Our starting design is an antibody Fv, set against TDRD12, a putative ATP-dependent RNA helicase from the silkworm Bombyx mori.

Here is the target, possibly just one domain of the protein: LSKPKICWSQNKNTVKLKILIAGIEDYKLKIEDRAVAFSANHCDVEYGFKLELYGVVDVNKSRHSNKGQYVLVTMTKLMCRNWLALT

And here is the starting design: VH: QVQLVQSGAEVKKPGASVKVSCKAFGYTFTGHWMHWVRQAPGQGLEWVGWINPNEGFTKYAQKFQGRVTMTRDTSISTAYMELSRLRSDDTAVYYCARLDEKWDFGAFDVWGQGTMVTVSS VL: DIQMTQSPSSVSASVGDRVTIACRASQDISSDLNWYQQRPGKAPQLLIYASSSLQSGVPSRFSGSGSGTDFTLTINSLQPEDFATYYCQQYDMGPYTFGGGTKLEIK

Predicted complex (target, then binder):
């Protein structure tokens, strides 16, 4: 199971995660209050990961979309403060 | 100066193929994805597909799948779009457009001048 | 695919007028909406990205707003060079679809 490259950024309210897989058709992404899980089949390679997050996110105010070059995950923090790390 | 310069106008018969070139100047060619967009006379803009010039990966709109091939030559900073089995409704101006991508958004900030492809019987 | 609906399809206005052009997405695209200007016989040019961010070199009379499904482009104090067709384009997910365009005619 291959782990895609990821990068992330934040402000006090939001954590954004980029999953660097270009051109995928379908993927599964689940956001939980302290975790995010990803899986996809792309070009006969199975990709996936699960991250246990540093802080708690508001699942109902979090979203994701396929930008073509990457999948963007935007998570709203439950507590408006900077995290020391993603996980 | 950042610019995209496309090959000249083409007149083709139905059933033929056309290959349009798009040469990049003034920026690192492999640092930006290239998109292709067409516009039939008097009509709106229609996305055709993209190429990642660094790795050569492509994605095409479904209506063009099987008829379009996008390639590039990084040694001359040039992208190509080839459309086969041409028909009269492929008559359009074909544009290349550079994707300017910031961390979490993108837009087509530089466009080629367009290449008119006319398909007439 | 995300469908983009522009209205009106055409508009006539006088120099100095304020013009507003609407764009509606078939689903929530957050603020991932760009606006392009296309003058007759020319390639499109980027005006607005990310719904409301003005591209470098674009006059400040242009502005954009909206999020979710409803977006507007506003031109304040219309100038003769603003005669063009305007397209919205979503950048939320591929294929990156365009609106049908709004042709602005100057009286």
């Amino acid at each position: 199971l291959s782990k895609p490259k990821i990068c992330w950024s934040q402000n006090k309210n939001t954590v954004k995660l980029k999953i660097l897989i270009a051109g995928i058709e379908d993927y599964k992404l689940k956001i939980e209050d302290r975790a995010v899980a990803f899986s996809a089949n792309h070009c006969d390679v199975e990709y996936g990961f699960k991250l246990e997050l540093y802080g708690v996110v508001d699942v109902n105010k979090s979203r994701h979309s396929n930008k073509g070059q990457y999948v963007l995950v935007t998570m709203t923090k439950l507590m408006c403060r900077n995290w020391l790390a993603l996980t | 100066q950042v610019q995209l310069v496309q090959s000249g106008a083409e007149v083709k018969k139905p059933g033929a193929s056309v290959k349009v070139s798009c040469k990049a100047f003034g920026y690192t060619f492999t640092g930006h994805w290239m998109h292709w967009v067409r516009q039939a006379p008097g009509q709106g803009l229609e996305w055709v597909g993209w190429i990642n010039p660094n790795e050569g990966f492509t994605k095409y709109a479904q209506k063009f799948q099987g008829r379009v091939t996008m390639t590039r030559d990084t040694s001359i900073s040039t992208a190509y779009m080839e459309l086969s089995r041409l028909r009269s409704d492929d008559t359009a101006v074909y544009y290349c457009a550079r994707l300017d991508e910031k961390w979490d958004f993108g837009a087509f900030d530089v466009w080629g001048q367009g290449t008119m492809v006319t398909v007439s019987s | 695919d995300i469908q983009m609906t522009q209205s009106p399809s055409s508009v006539s206005a006088s120099v100095g007028d304020r013009v507003t052009i609407a764009c509606r997405a078939s689903q929530d695209i957050s603020s991932d909406l760009n606006w392009y200007q296309q003058r007759p016989g020319k390639a499109p040019q980027l005006l607005i990205y990310a719904s409301s961010s003005l591209q470098s070199g674009v006059p400040s009379r242009f502005s954009g707003s909206g999020s979710g499904t409803d977006f507007t482009l506003t031109i304040n104090s219309l100038q003769p060079e603003d005669f063009a067709t305007y397209y919205c384009q979503q950048y939320d997910m591929g294929p990156y679809t365009f609106g049908g365009g709004t042709k602005l005619e100057i009286k």

Whenever I call binding stronger or weaker, that comes from a predicted interface, and neither structures nor outcomes are measured. Numbering runs sequentially along each chain. I label the binder's residues heavy-chain or light-chain, and any other numbered residue is the target's.

Let's see how the design sits. Heavy-chain Trp103 lies across target strand residues Cys7, Trp8, Ser9, Lys16 and Lys18, while heavy-chain Asp104 pairs with Lys16. Heavy-chain Trp33, Trp50 and Glu101 meet the target loops around Gly23 and Gln69. Light-chain Asp32 and Asp92 both form salt bridges with Lys67, and the latter also reaches Arg63. We compare each mutant with the current lead, which for now is this design.

## Mutant 1

We begin with heavy-chain p.Trp50Met, in CDR-H2, where the tryptophan rests against Gly23. With this replacement, the binder is predicted to hold the target less firmly. No reliable pose emerges, so I can only suggest that a flexible methionine is a poor substitute for a broad, rigid ring. We keep the tryptophan.

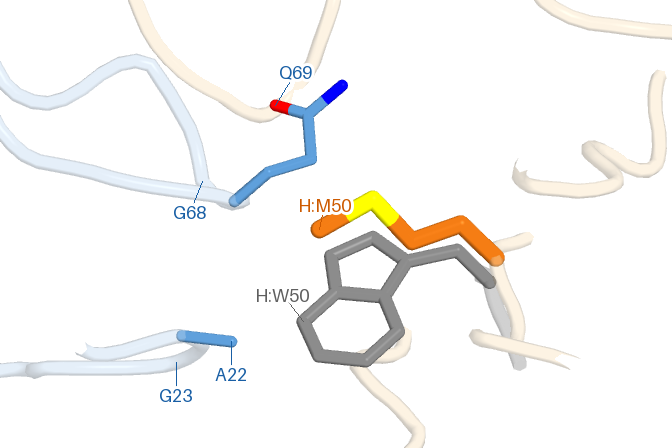
Heavy-chain p.Trp50Met is shown with the old side chain gray, the new one orange, and target Ala22, Gly23, Gly68 and Gln69 blue. Each close-up shows one of several predicted models, with close polar atoms joined by dashes; the text counts only contacts that most of the models share.

## Mutant 2

Now take light-chain p.Met93Trp, in CDR-L3, where the methionine only grazes Asn66. Where this replacement is made, predicted affinity climbs, and the mutant becomes the current lead. The tryptophan spreads over Tyr27, His64, Ser65 and Asn66, and neighbouring light-chain Gly94 gains a backbone-to-backbone hydrogen bond with Asn66. The wide ring probably covers more surface and settles the loop against the target.

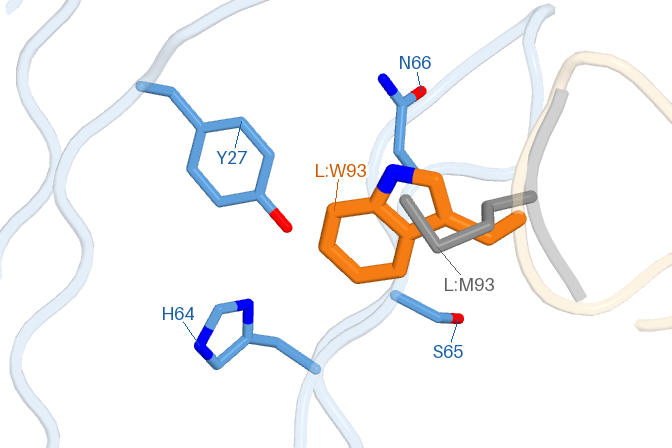
Light-chain p.Met93Trp appears with target Tyr27, His64, Ser65 and Asn66.

## Mutant 3

At the same position, light-chain p.Trp93Gln puts a polar amide in place of the ring covering Tyr27 and His64 through Asn66. In the prediction, this variant engages the target less strongly than the current lead does. Glutamine merely brushes Asn66. Despite small gains elsewhere, heavy-chain Lys59 loses its salt bridge with Glu25, and heavy-chain Glu101 loses contacts with Gln69 and Tyr70. This patch seems to prefer a flat surface to either flexible chain, so tryptophan stays.

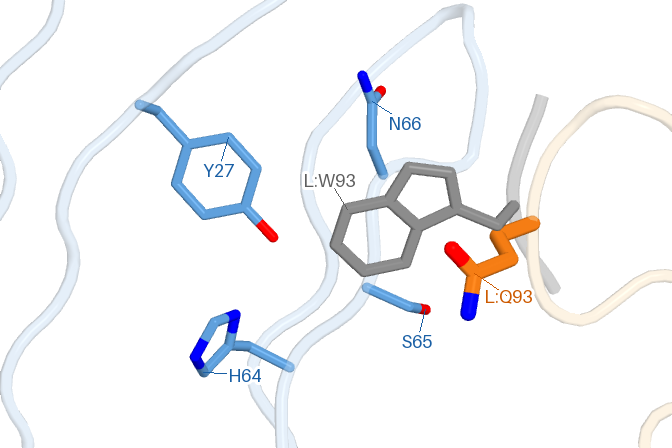
Light-chain p.Trp93Gln appears with target Tyr27, His64, Ser65 and Asn66.

## Mutant 4

Next door, light-chain p.Gly94Phe adds a side chain where glycine offers only its backbone hydrogen bond to Asn66. With phenylalanine, the modelled binder holds the target more firmly, and we carry it forward. The hydrogen bond survives, and the ring lies against Gly68. Heavy-chain Trp50 picks up Gly68 and Gln69, while heavy-chain Trp33 and Glu101 give up some contacts. The gain could come from the ring, or simply from a backbone less flexible than glycine's.

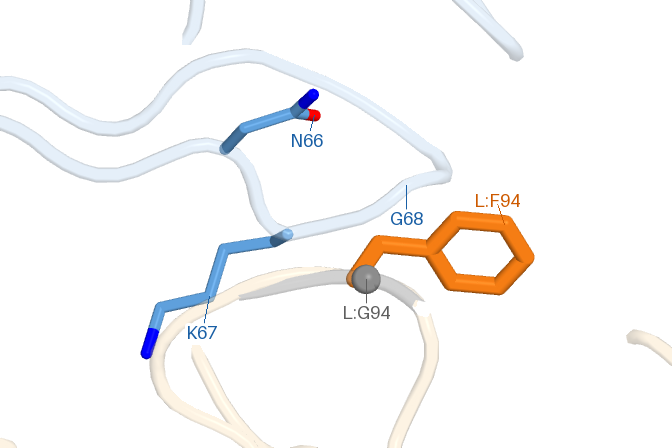
Light-chain p.Gly94Phe is drawn with target Asn66, Lys67 and Gly68.

## Mutant 5

Heavy-chain p.Trp50Tyr puts a different aromatic where tryptophan now touches Gly68 and Gln69. Where this replacement is made, computed affinity falls sharply, and we leave it behind. There is no trustworthy pose to inspect. Taken with methionine, though, the result suggests that the indole's particular size and shape matter here.

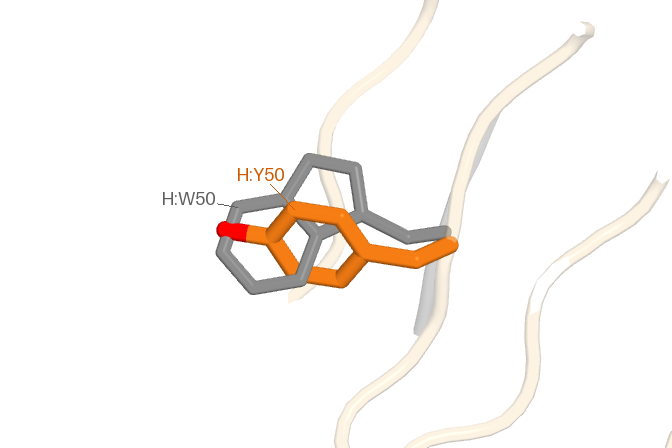
Heavy-chain p.Trp50Tyr is shown with the old binder laid onto the new pose and no target residue within drawing range.

## Mutant 6

In CDR-L1, light-chain p.Asp32Lys reverses the charge of a residue that pairs with Lys67. This variant is predicted to engage the target far less strongly than the current lead does, so we discard it. Its placement is uncertain, but a plausible cause is that an attraction has become a repulsion between two lysines.

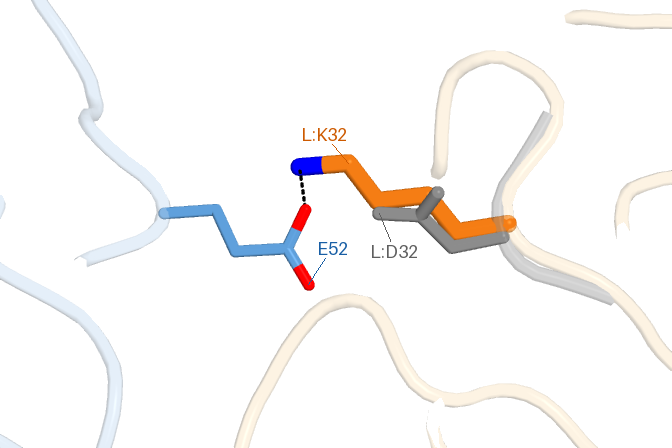
Light-chain p.Asp32Lys appears with target Glu52, the old binder overlaid on the new pose.

## Mutant 7

Light-chain p.Asp32Tyr exchanges that same partner of Lys67 for a neutral aromatic. With tyrosine, the binder is expected to hold the target slightly more firmly, making this the current lead. The ring leans on Lys67 and Leu72. Heavy-chain Trp103 also reaches Leu72, though light-chain Trp93 lets go of Tyr27. Remember that lysine has a long hydrocarbon stem, so packing here may just outweigh the lost salt bridge, without bringing in a positive charge.

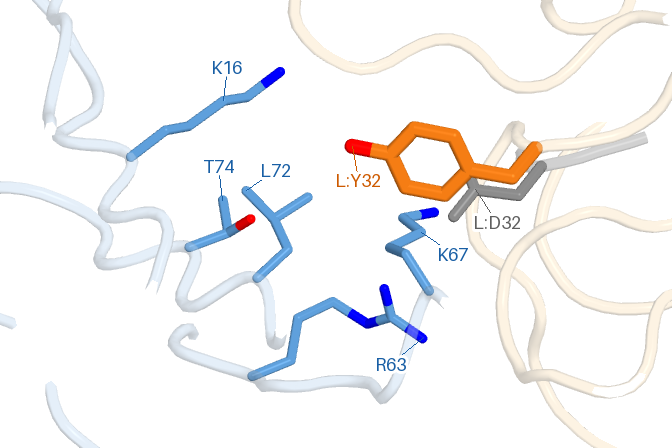
Light-chain p.Asp32Tyr is drawn with target Lys16, Arg63, Lys67, Leu72 and Thr74.

## Mutant 8

Over in CDR-H3, heavy-chain p.Leu99Ser puts a small polar residue where leucine sits against Gln69. Where this replacement is made, predicted affinity drops steeply, and we do not keep it. Without a dependable pose, I can only infer that serine leaves a gap where the loop or the interface needs bulk.

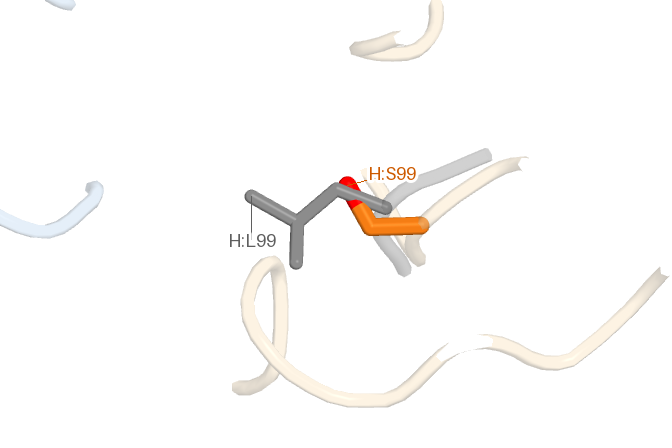
Heavy-chain p.Leu99Ser is shown with the old binder laid onto the new pose and no target residue within drawing range.

## Mutant 9

Consider light-chain p.Asp92Gln. This CDR-L3 aspartate forms salt bridges with Arg63 and Lys67, and hydrogen bonds with Ser65. The glutamine variant is computed to engage the target much less strongly than the current lead does. The complex cannot be placed with confidence, but a neutral amide can make neither salt bridge, which likely explains the cost. Aspartate stays.

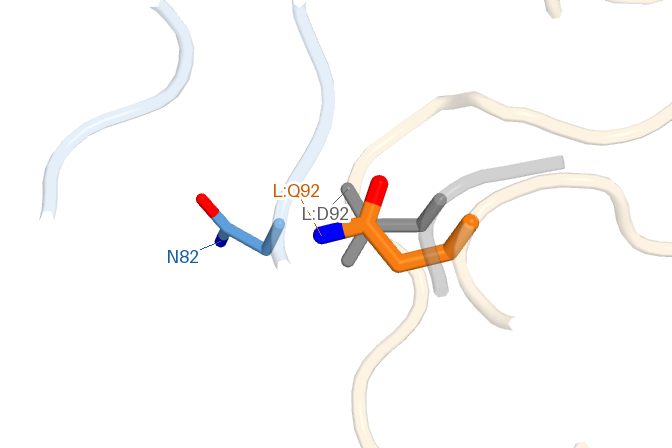
Light-chain p.Asp92Gln appears with target Asn82, the old binder overlaid on the new pose.

## Mutant 10

Heavy-chain p.Leu99Lys swaps the leucine beside Gln69 for a long, positively charged chain. With lysine, the binder is predicted to hold the target far less firmly, and the current lead stands. Again we have no reliable contacts to read. Length alone seems insufficient, and a charge may be costly to bury here.

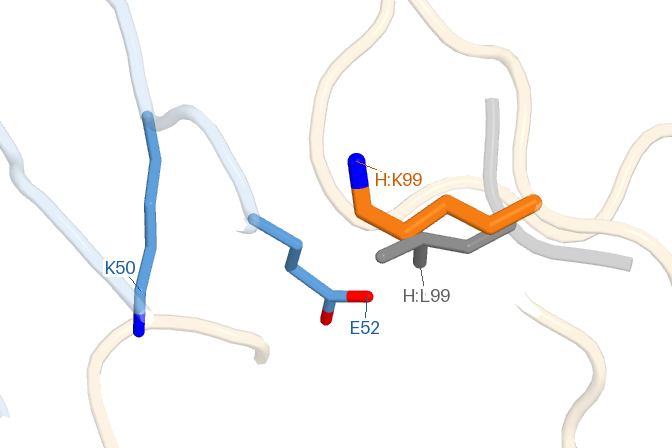
Heavy-chain p.Leu99Lys appears with target Lys50 and Glu52, the old binder overlaid on the new pose.

## Mutant 11

Heavy-chain p.Leu99Trp swaps that leucine beside Gln69 for a large aromatic. Where this replacement is made, modelled affinity climbs, and we adopt it. Yet the tryptophan hardly meets Gln69, so direct contact does not explain the result. Heavy-chain Glu101 gains packing and a hydrogen bond with Tyr70, while heavy-chain Trp103 leaves Leu72. Perhaps uncharged bulk supports CDR-H3 in a way that serine and lysine cannot.

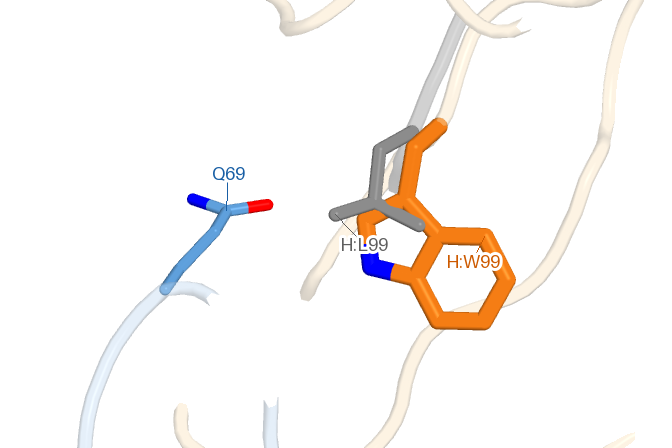
Heavy-chain p.Leu99Trp is drawn with target Gln69.

## Mutant 12

Back in CDR-H2, heavy-chain p.Phe57His puts a smaller, more polar ring where phenylalanine covers Ala22 and Gly23. This variant is predicted to engage the target about as strongly as the current lead does. Histidine keeps Ala22, and heavy-chain Trp50 gains Ala22 and Gly23 while losing Gln69. That reshuffling may compensate for the smaller ring. We stay with phenylalanine.

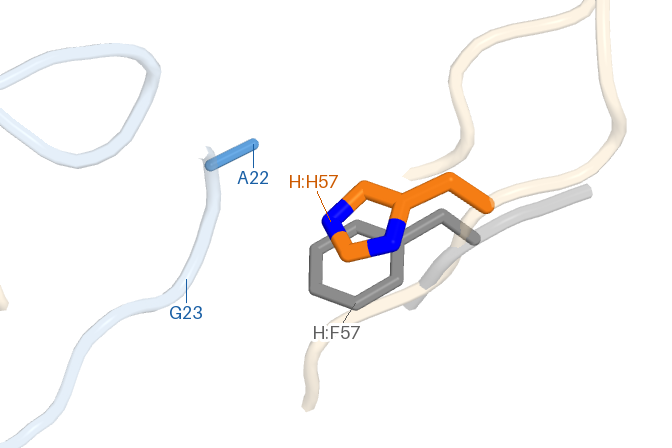
Heavy-chain p.Phe57His is drawn with target Ala22 and Gly23.

## Mutant 13

Light-chain p.Phe94Ser shrinks a residue that touches Gly68 and bonds to the backbone of Asn66. With serine, the modelled binder holds the target about as firmly, and the current lead is unchanged. The backbone bond persists, the Gly68 contact goes, and heavy-chain Trp50 shifts from Gly68 and Gln69 to Gly23. So the earlier gain here may owe more to replacing glycine than to adding a ring.

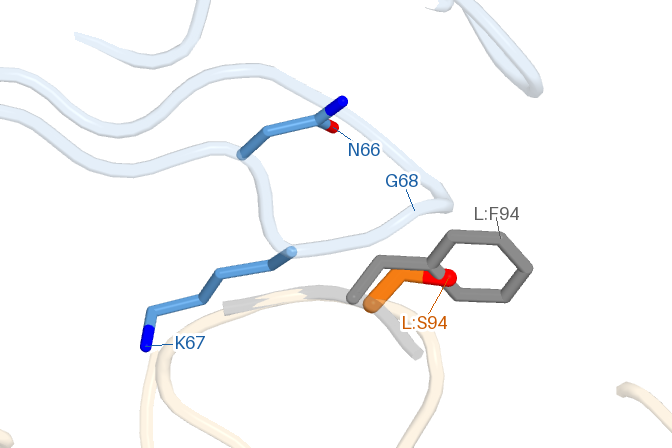
Light-chain p.Phe94Ser is drawn with target Asn66, Lys67 and Gly68.

## Mutant 14

Light-chain p.Tyr91Glu places an acid in CDR-L3, where tyrosine makes a backbone hydrogen bond to Lys67. Where this replacement is made, predicted affinity edges up, and we keep it. Glutamate retains that bond and adds a salt bridge with Lys67, which also gains a backbone hydrogen bond from heavy-chain Asp104. However, light-chain Asp92 loses its own bridge to that lysine, a trade that may explain why the gain is slight.

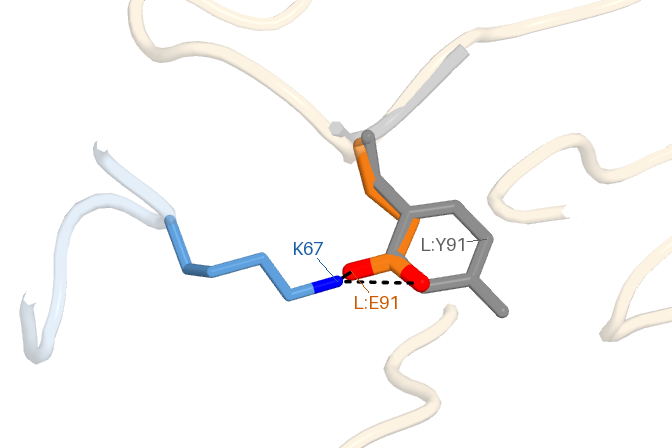
Light-chain p.Tyr91Glu is drawn with target Lys67.

## The design and its target

The best of the series carries heavy-chain p.Leu99Trp and light-chain p.Asp32Tyr/p.Tyr91Glu/p.Met93Trp/p.Gly94Phe. It is predicted to bind far better than the starting design, through a confidently modelled interface in which heavy-chain Trp99 now hydrogen bonds to Gln69.

Here is its sequence: VH: QVQLVQSGAEVKKPGASVKVSCKAFGYTFTGHWMHWVRQAPGQGLEWVGWINPNEGFTKYAQKFQGRVTMTRDTSISTAYMELSRLRSDDTAVYYCARWDEKWDFGAFDVWGQGTMVTVSS VL: DIQMTQSPSSVSASVGDRVTIACRASQDISSYLNWYQQRPGKAPQLLIYASSSLQSGVPSRFSGSGSGTDFTLTINSLQPEDFATYYCQQEDWFPYTFGGGTKLEIK

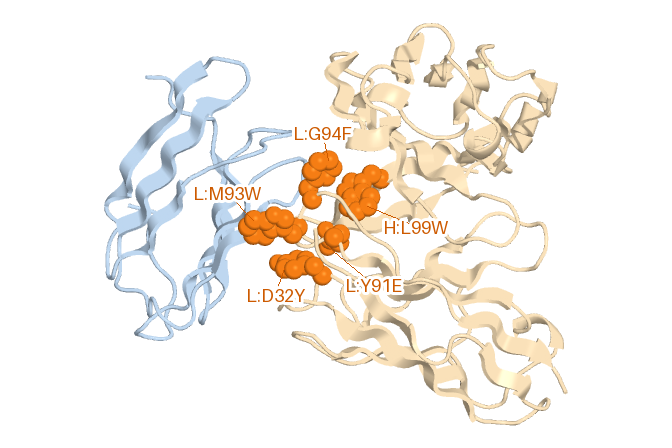
The whole final complex shows the target in pale blue, the binder in pale orange, and side chains that differ from the start as orange spheres.

So what does this target want? Around Arg63 and Lys67, the predictions favor an acid at light-chain position 92 and, more mildly, glutamate at light-chain 91 and tyrosine at light-chain 32. They favor tryptophan at light-chain 93, over His64 through Asn66, and at heavy-chain 50 and 99, by the loop bearing Gly68 and Gln69. Heavy-chain Trp103 and Asp104 anchor the modelled interface on the target's strands, although no mutant tests them.

There is some freedom at light-chain 94, where phenylalanine or serine keeps the backbone bond, and at heavy-chain 57, where phenylalanine or histidine serves. The predictions warn against a positive charge at light-chain 32, losing the acid at light-chain 92, slender side chains at light-chain 93, smaller residues at heavy-chain 50, and a small polar or positively charged residue at heavy-chain 99.